Sequence changes in a minibinder against an Escherichia coli EAL domain-containing protein

The target is an EAL domain-containing protein from Escherichia coli.

Target sequence: MFNDIRGDVTSGSDSLLQAIQKREFKPYIQPIVCASNHKIIGGELLVRWHTSHRGVIYPDSFIDNMEKAGILSELTCSIINEVVVNFDGENKFNGEDFILHVNVAPSLLHNKKFISTCINAAKKNNLSLVLELTEQYFFTVDSKTISTFHCLKESGVQFALDDFGTGYSNLFYKKSFSNTKITITKIYSE

Starting binder sequence: MTNVEKRRIAFKVAEKELGEPWMDLSFSSQIELLRRLDEADEDITEEELEEIVEEVYEKFKDEQ

The predicted pose of the binder on its target:
Amino acid sequence: MFNDIRGDVTSGSDSLLQAIQKREFKPYIQPIVCASNHKIIGGELLVRWHTSHRGVIYPDSFIDNMEKAGILSELTCSIINEVVVNFDGENKFNGEDFILHVNVAPSLLHNKKFISTCINAAKKNNLSLVLELTEQYFFTVDSKTISTFHCLKESGVQFALDDFGTGYSNLFYKKSFSNTKITITKIYSE
Amino acid sequence: MTNVEKRRIAFKVAEKELGEPWMDLSFSSQIELLRRLDEADEDITEEELEEIVEEVYEKFKDEQ
Repeated sequence: MFNDIRGDVTSGSDSLLQAIQKREFKPYIQPIVCASNHKIIGGELLVRWHTSHRGVIYPDSFIDNMEKAGILSELTCSIINEVVVNFDGENKFNGEDFILHVNVAPSLLHNKKFISTCINAAKKNNLSLVLELTEQYFFTVDSKTISTFHCLKESGVQFALDDFGTGYSNLFYKKSFSNTKITITKIYSE
Repeated sequence: MTNVEKRRIAFKVAEKELGEPWMDLSFSSQIELLRRLDEADEDITEEELEEIVEEVYEKFKDEQ
């Protein structure tokens, strides 16, 4: 009622929640391969918004709005829960877990629902969960955040730095994650 | 056939024969296809790869 009278609220939190509930946000995979043998070792989880009238919308156009509306955790948890069922069976890749990379907005590391979702996903037999963090987050790492990293690590969740190689994010990352990092080489075949 | 070649051919088949780029197939289709390609022998033929793509698509067509 208010919304129709006051103009355009189609990108507000209520319309975004409805899009989540209608399964308009779809998961996809960018494969990750071993550099030496080119075998599939995992994939990066991608999300696209399939709208009814505007076609497919990519994260750069909606992630910030989701975060400002406080519903990014709802989207991210919904997508993780949808995809992890594909790993309930005995289907391993090359005899190993599928390594699923999820890009994480820093705000989610303080969200209890998200933390619980990650812990539960890490319990799947055929899945290894890696949370990718941006270099910009390292400006805000505090003791609570470090506690969260340890909690997730104890549950089998791993962490990686997205967008390698700024000198000072590398220095800070080593200090915060020195005992948990594995290096994953991404090779995408075109 | 190398692993790179298997994926290139399978993704091309998905786009040309089924009208769907591989990146637009459902998550379940993508995972199943990747797993089948990983299991495939190095001497697999292009015709056998086409059959795999079609089988995966048919298995999950209600999710597309």

All structures and binding effects below are computed estimates that await experimental confirmation.

Step 1 applies Arg8Thr/Phe27Tyr to the starting binder, the initial reference, and gives a large predicted loss. Binder Arg8 has no stable target contact, whereas Phe27 lies against target Pro27, Tyr28, Ile29, Val83, Asn86 and Phe87. An added hydroxyl may be costly in this largely nonpolar patch, but the variant cannot be placed reliably on the target.

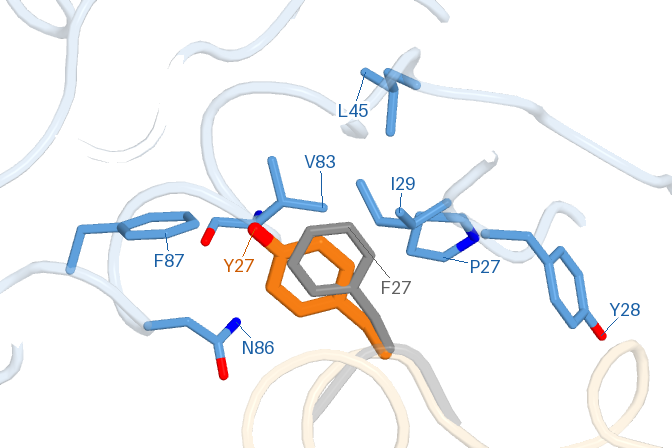
Phe27Tyr overlaid on the reference pose near target Pro27, Ile29, Val83 and Phe87, with the old side chain gray, the new one orange and target residues blue. Throughout, dashed lines are the polar contacts of just the one model drawn; the text follows the consensus of the predictions, so the two can differ.

In step 2, Gln30His/Arg35Phe yields a much poorer predicted binder. In the reference, Gln30 hydrogen-bonds to the backbone of target Ile29, and Arg35 rests against target Asn91 and Phe93. Rigid rings may fit poorly in place of these flexible side chains, although the variant's binding mode is too uncertain to tell.

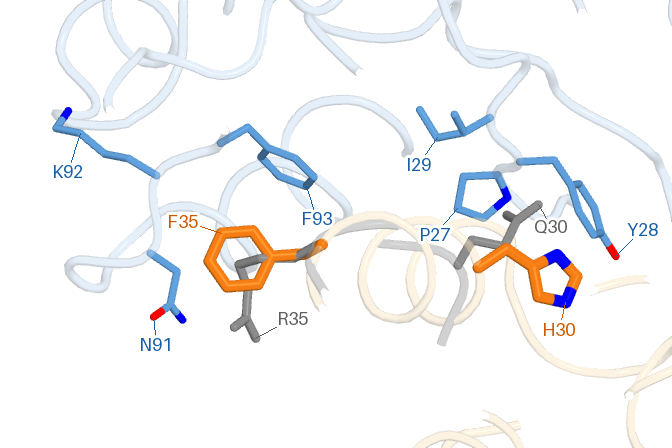
Gln30His and Arg35Phe overlaid on the reference pose, with target Pro27 to Ile29 and Asn91 to Phe93.

Step 3, Met23Pro/Glu42Leu, is expected to enhance affinity and becomes the reference. Binder residue 23 loses its backbone hydrogen bond to target Arg48, and neither new residue makes a stable contact. The binder shifts, releasing its Asn3 and Val4 from target His38, while its Leu25, Gln30 and Leu34 gain contacts with target Tyr28, Pro27 and Ile29, respectively. The benefit therefore appears indirect, perhaps arising from altered loop geometry.

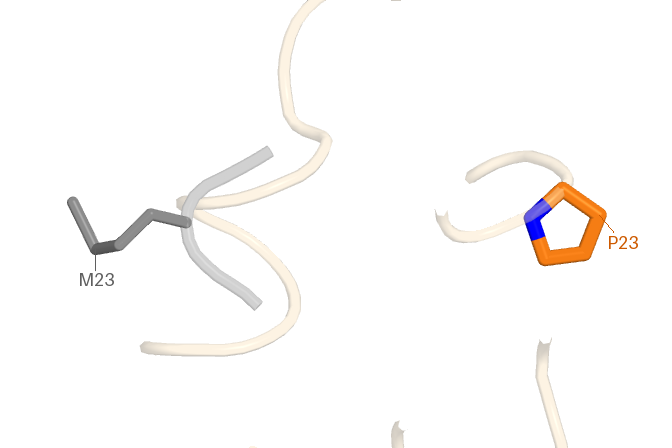
Met23Pro, with the earlier binder overlaid on the new pose and no target residue near enough to draw.

Asp38Glu/Tyr57Met, in step 4, is far inferior by the score. Binder Asp38 forms a salt bridge with target Lys39 and hydrogen bonds with Asn94 and the Ile40 backbone. In a shifted pose, the longer glutamate keeps only the Ile40 bond among these. Binder Met57 loses tyrosine's packing against target Tyr28 and Ile29 and its bond to the Ile29 backbone, so either change could be responsible.

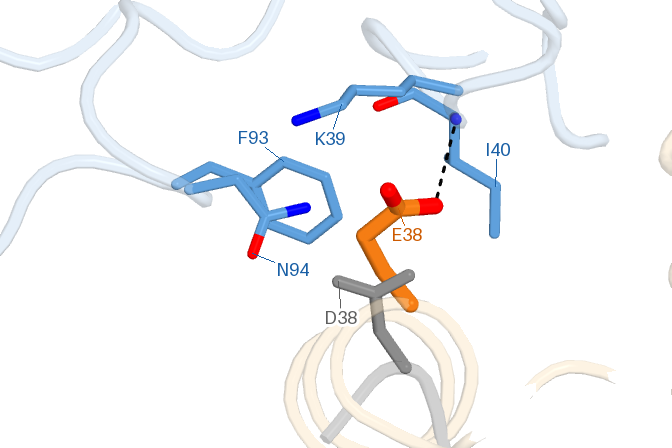
Asp38Glu with target Lys39, Ile40, Phe93 and Asn94.

Step 5 introduces Leu25Phe/Asp38Gly, which is predicted to be very harmful. Binder Phe25 lacks leucine's contact with target Tyr28, and Gly38 only grazes target Ile40 and Asn94. The pose moves, and binder Phe27 leaves target Asn86 and Phe87. Removing the carboxylate and placing flexible glycine in a helix plausibly both contribute.

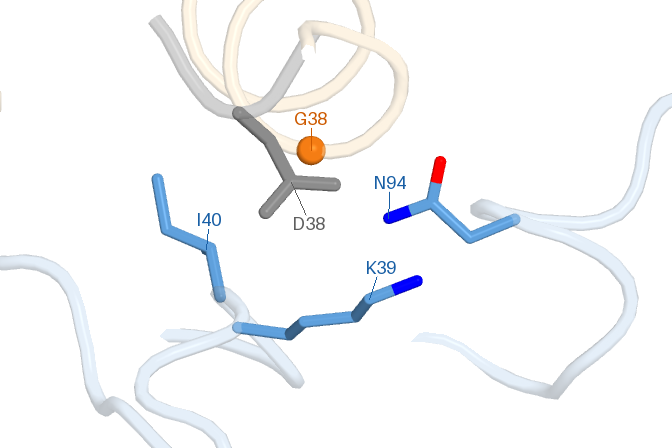
Asp38Gly with target Lys39, Ile40 and Asn94.

Asp43Asn/Val53Ala brings a large predicted loss in step 6. In the reference, Asp43 hydrogen-bonds to target His38 and Val53 sits against target Pro31. The missing charge or the smaller nonpolar side chain could weaken these contacts, but no dependable pose is available to show this.

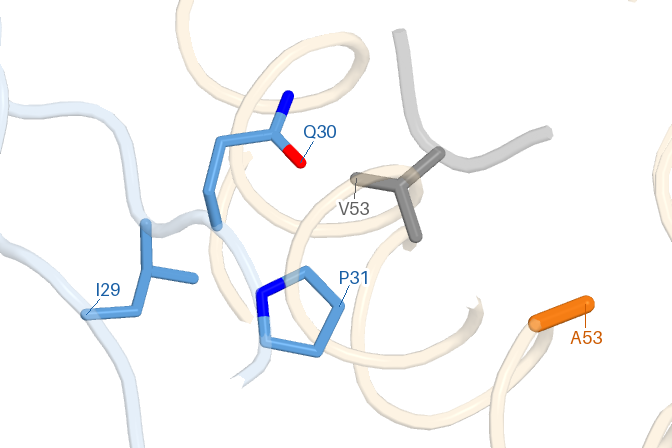
Val53Ala overlaid on the reference pose, with target Ile29, Gln30 and Pro31.

In step 7, Asp43Leu/Asp62Val is expected to reduce affinity sharply. The variant's placement is again uncertain. Binder Asp62 has no persistent target contact, and a leucine side chain cannot reproduce the hydrogen bond from Asp43 to target His38, making position 43 the likelier cause.

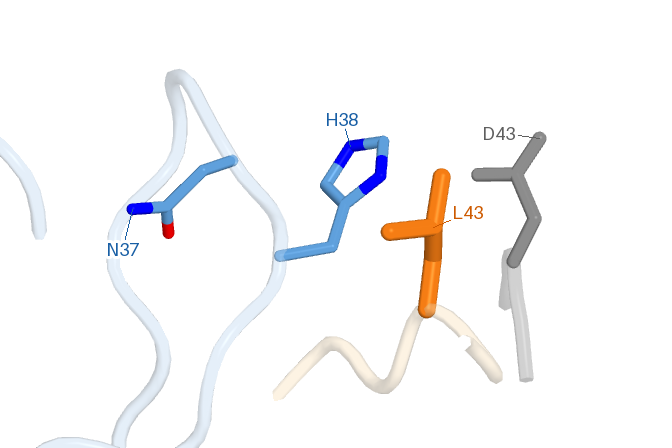
Asp43Leu overlaid on the reference pose, with target Asn37 and His38.

Step 8, Asn3Phe/Ile44Leu, produces a better predicted binder and is carried forward. Binder residue 3 has no stable contact before or after, and Leu44 brushes target Val33 and His38, where isoleucine brushed only His38. Elsewhere, binder Arg35 gains a hydrogen bond to the target Lys92 backbone, the binder Asp43 backbone gains one to target His38, and binder Leu25 leaves target Tyr28. A subtle repositioning may explain the gain.

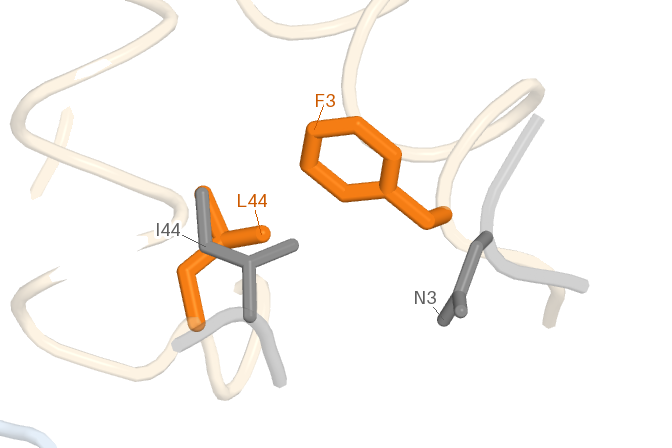
Asn3Phe and Ile44Leu, with no target residue near enough to draw.

Trp22Leu/Gln30Ile, in step 9, is inferior by the score. Binder residue 22 gives up only marginal contacts with target Tyr28 and His50. Binder Gln30, however, bonds to the backbone of target Pro27 and Ile29 and lies against Tyr28 and Ile29, whereas isoleucine scarcely reaches Ile29. Losing an amide that satisfies target backbone groups is the more plausible cause.

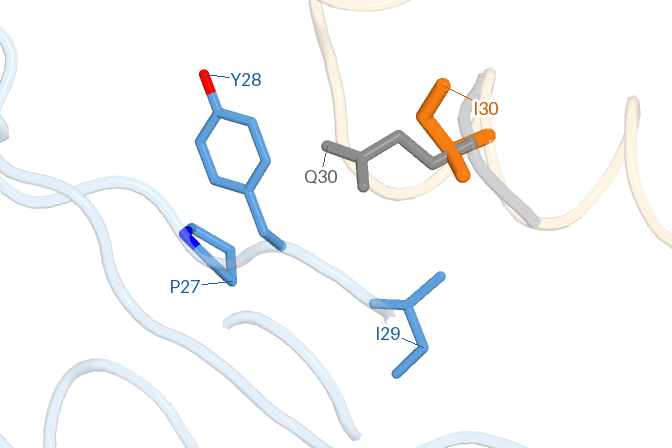
Gln30Ile with target Pro27, Tyr28 and Ile29.

In step 10, Trp22Tyr/Glu50Ile gives a predicted gain and becomes the reference. Binder Tyr22 has no lasting target contact, while Ile50 lies against target Gln30 and Pro31, as glutamate did. A nonpolar side chain may suit the proline ring better than a charged one. Binder Leu25 also regains target Tyr28, and binder Ser28 bonds to the target Asn86 backbone, although neither change can be credited alone.

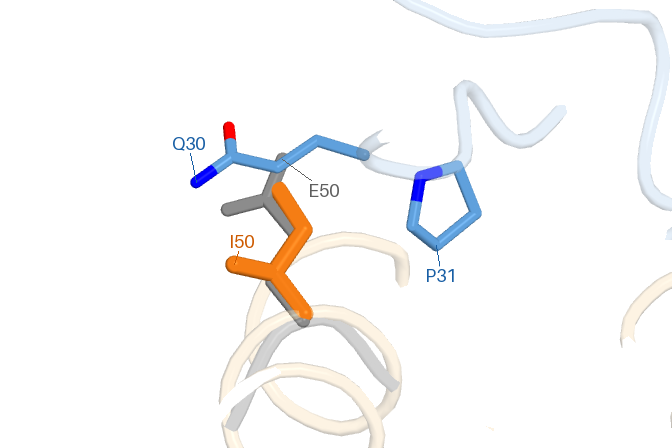
Glu50Ile with target Gln30 and Pro31.

Step 11 tests Glu46Asp/Tyr57Phe, which is predicted to be harmful. The shorter binder Asp46 still touches target Val33 but loses the bond to its backbone and the contact with Ile32. Binder Phe57 stays against target Tyr28 and Ile29 but has no hydroxyl to bond to the Ile29 backbone. Each conservative change thus removes a hydrogen bond, which may account for the result.

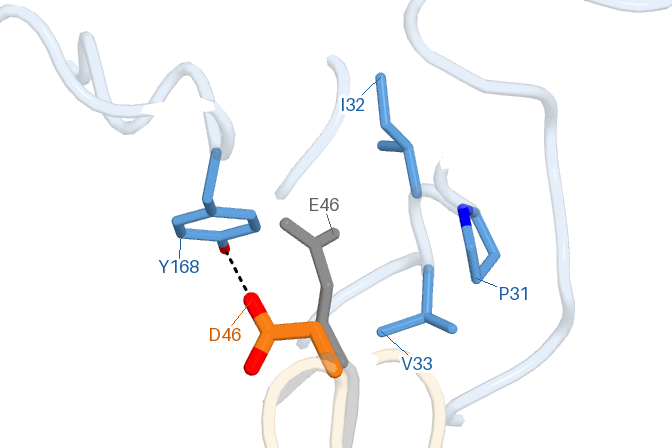
Glu46Asp with target Pro31, Ile32, Val33 and Tyr168.

Arg35Trp/Leu49Ala, in step 12, is about level by the score, and the reference is retained. Binder Trp35 trades arginine's bond to the target Lys92 backbone for packing against that residue, and still meets Phe93. Binder Ala49 keeps target Pro31 but loses Ile40. Both positions may be tolerant, or the two effects may cancel.

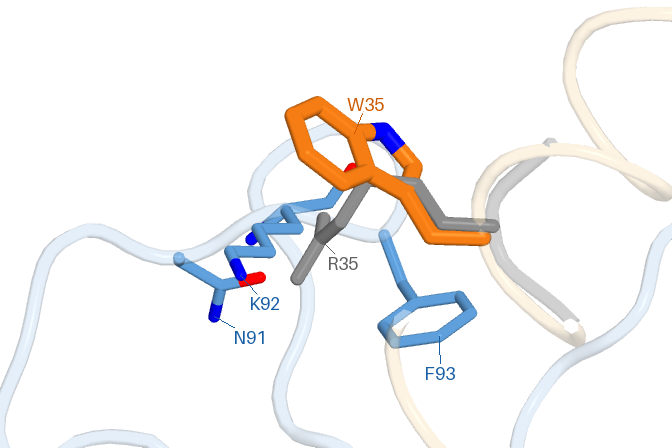
Arg35Trp with target Asn91, Lys92 and Phe93.

Step 13, Leu34His/Leu49Asp, gives a far poorer predicted binder. In the reference, Leu34 nestles among target Ile29, Pro31, Phe93 and Phe98, and Leu49 covers target Pro31 and Ile40. Burying polar or charged groups on this hydrophobic surface is probably unfavorable, though the variant has no trustworthy pose to examine.

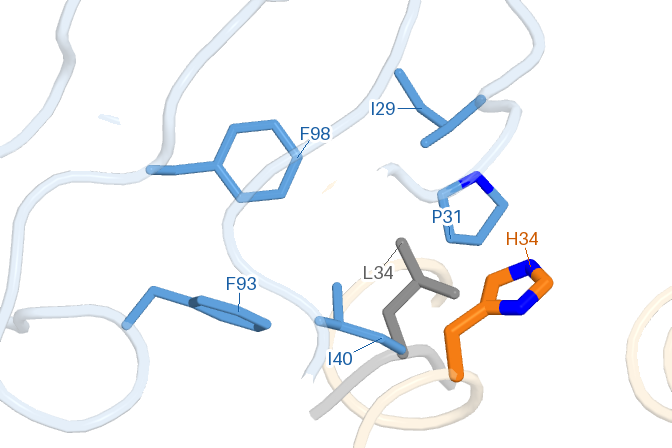
Leu34His overlaid on the reference pose, with target Ile29, Pro31, Ile40, Phe93 and Phe98.

In step 14, Ser28Val/Glu46Ile is expected to reduce affinity. Binder Val28 and Ile46 touch target Asn86 and Val33, respectively, but neither retains its predecessor's hydrogen bond to the target backbone, and contact with target Ile32 is lost. The Ser28 bond also disappears in step 12 without a net penalty, which points tentatively to position 46.

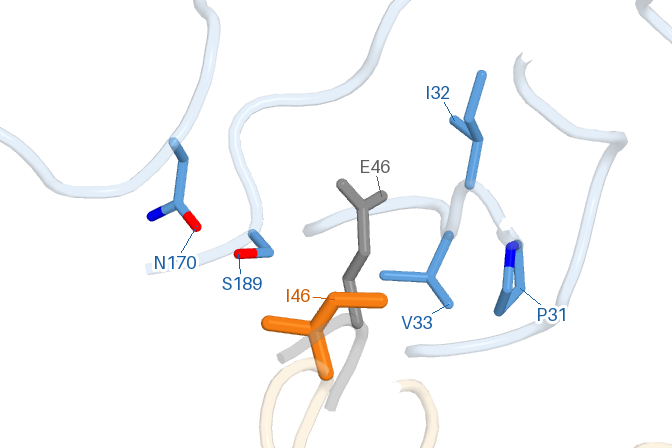
Glu46Ile with target Pro31, Ile32, Val33, Asn170 and Ser189.

Phe27Tyr/Leu49Val results in a predicted loss in step 15. Binder Tyr27 keeps target Pro27 and Val83 but exchanges Ile29 for Glu82, while binder Val49 keeps target Pro31 and exchanges Ile40 for Val33. Because losing that Ile40 contact is tolerated in step 12, and Tyr27 also features in step 1, the hydroxyl is the stronger suspect.

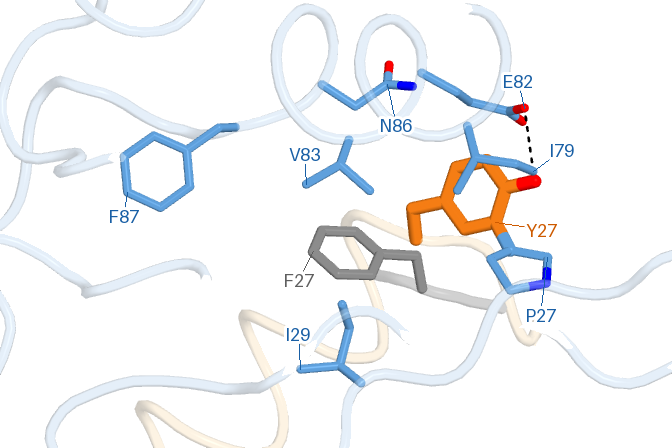
Phe27Tyr with target Pro27, Ile29, Glu82, Val83 and neighboring residues.

Step 16, Glu46Tyr/Glu58Pro, is predicted to be strongly harmful. Binder Tyr46 bonds to the backbone of target Pro31 instead of Val33 and loses Ile32. Binder Pro58 meets target Tyr28 and His50 but forfeits glutamate's hydrogen bond to target Tyr58. Proline, which lacks a backbone amide hydrogen, may also distort the binder's third helix.

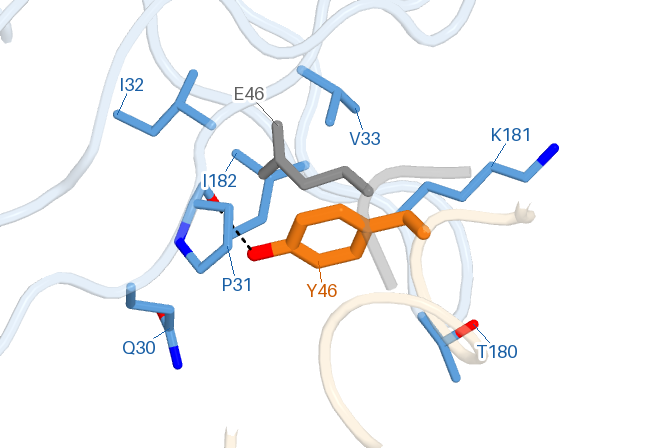
Glu46Tyr with target Gln30 to Val33 and Thr180 to Ile182.

The best design overall is the reference from step 10. It carries Asn3Phe/Trp22Tyr/Met23Pro/Glu42Leu/Ile44Leu/Glu50Ile, has a confidently modelled interface and is a far better predicted binder than the start.

Final binder sequence: MTFVEKRRIAFKVAEKELGEPYPDLSFSSQIELLRRLDEADLDLTEEELIEIVEEVYEKFKDEQ

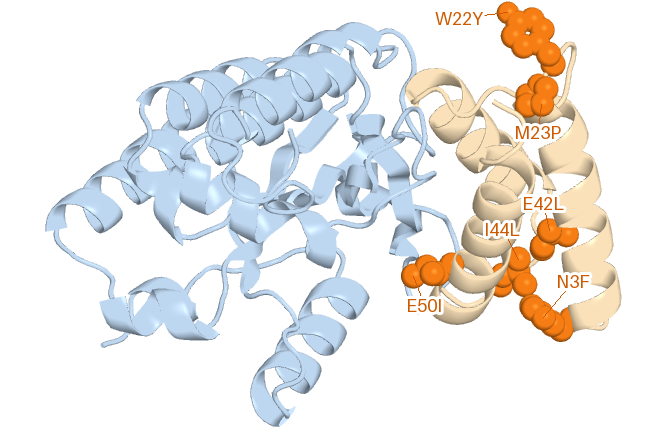
The final complex, with the target pale blue, the binder pale orange and side chains that differ from the start as orange spheres.

The predictions favor a binder whose second and third helices cover the target strand from Pro27 to Val33 and the adjoining hydrophobic residues. Nonpolar side chains suit binder Phe27 against target Pro27, Ile29 and Val83, binder Ile31 and Leu34 near target Phe98, and binder Leu34, Leu49, Ile50 and Val53 around target Pro31. Binder loop residues with little direct contact, including Pro23, Leu42 and Leu44, may help set this pose.

Around this core, the predictions favor polar side chains of suitable length. Binder Gln30, Glu46 and Tyr57 hydrogen-bond to the strand's backbone, while binder Asp38 engages target Lys39, Ile40 and Asn94. Binder Asp43, Glu54 and Glu58 pair with target His38, Arg48 and Tyr58, respectively.

Binder changes that the predictions disfavor include a hydroxyl on Phe27, polar or charged groups at positions 34 and 49, glycine or proline in the contacting helices, and replacements of Gln30, Asp38, Asp43, Glu46 or Tyr57, even conservative ones. Because every step combines two changes, these preferences at individual positions remain inferences.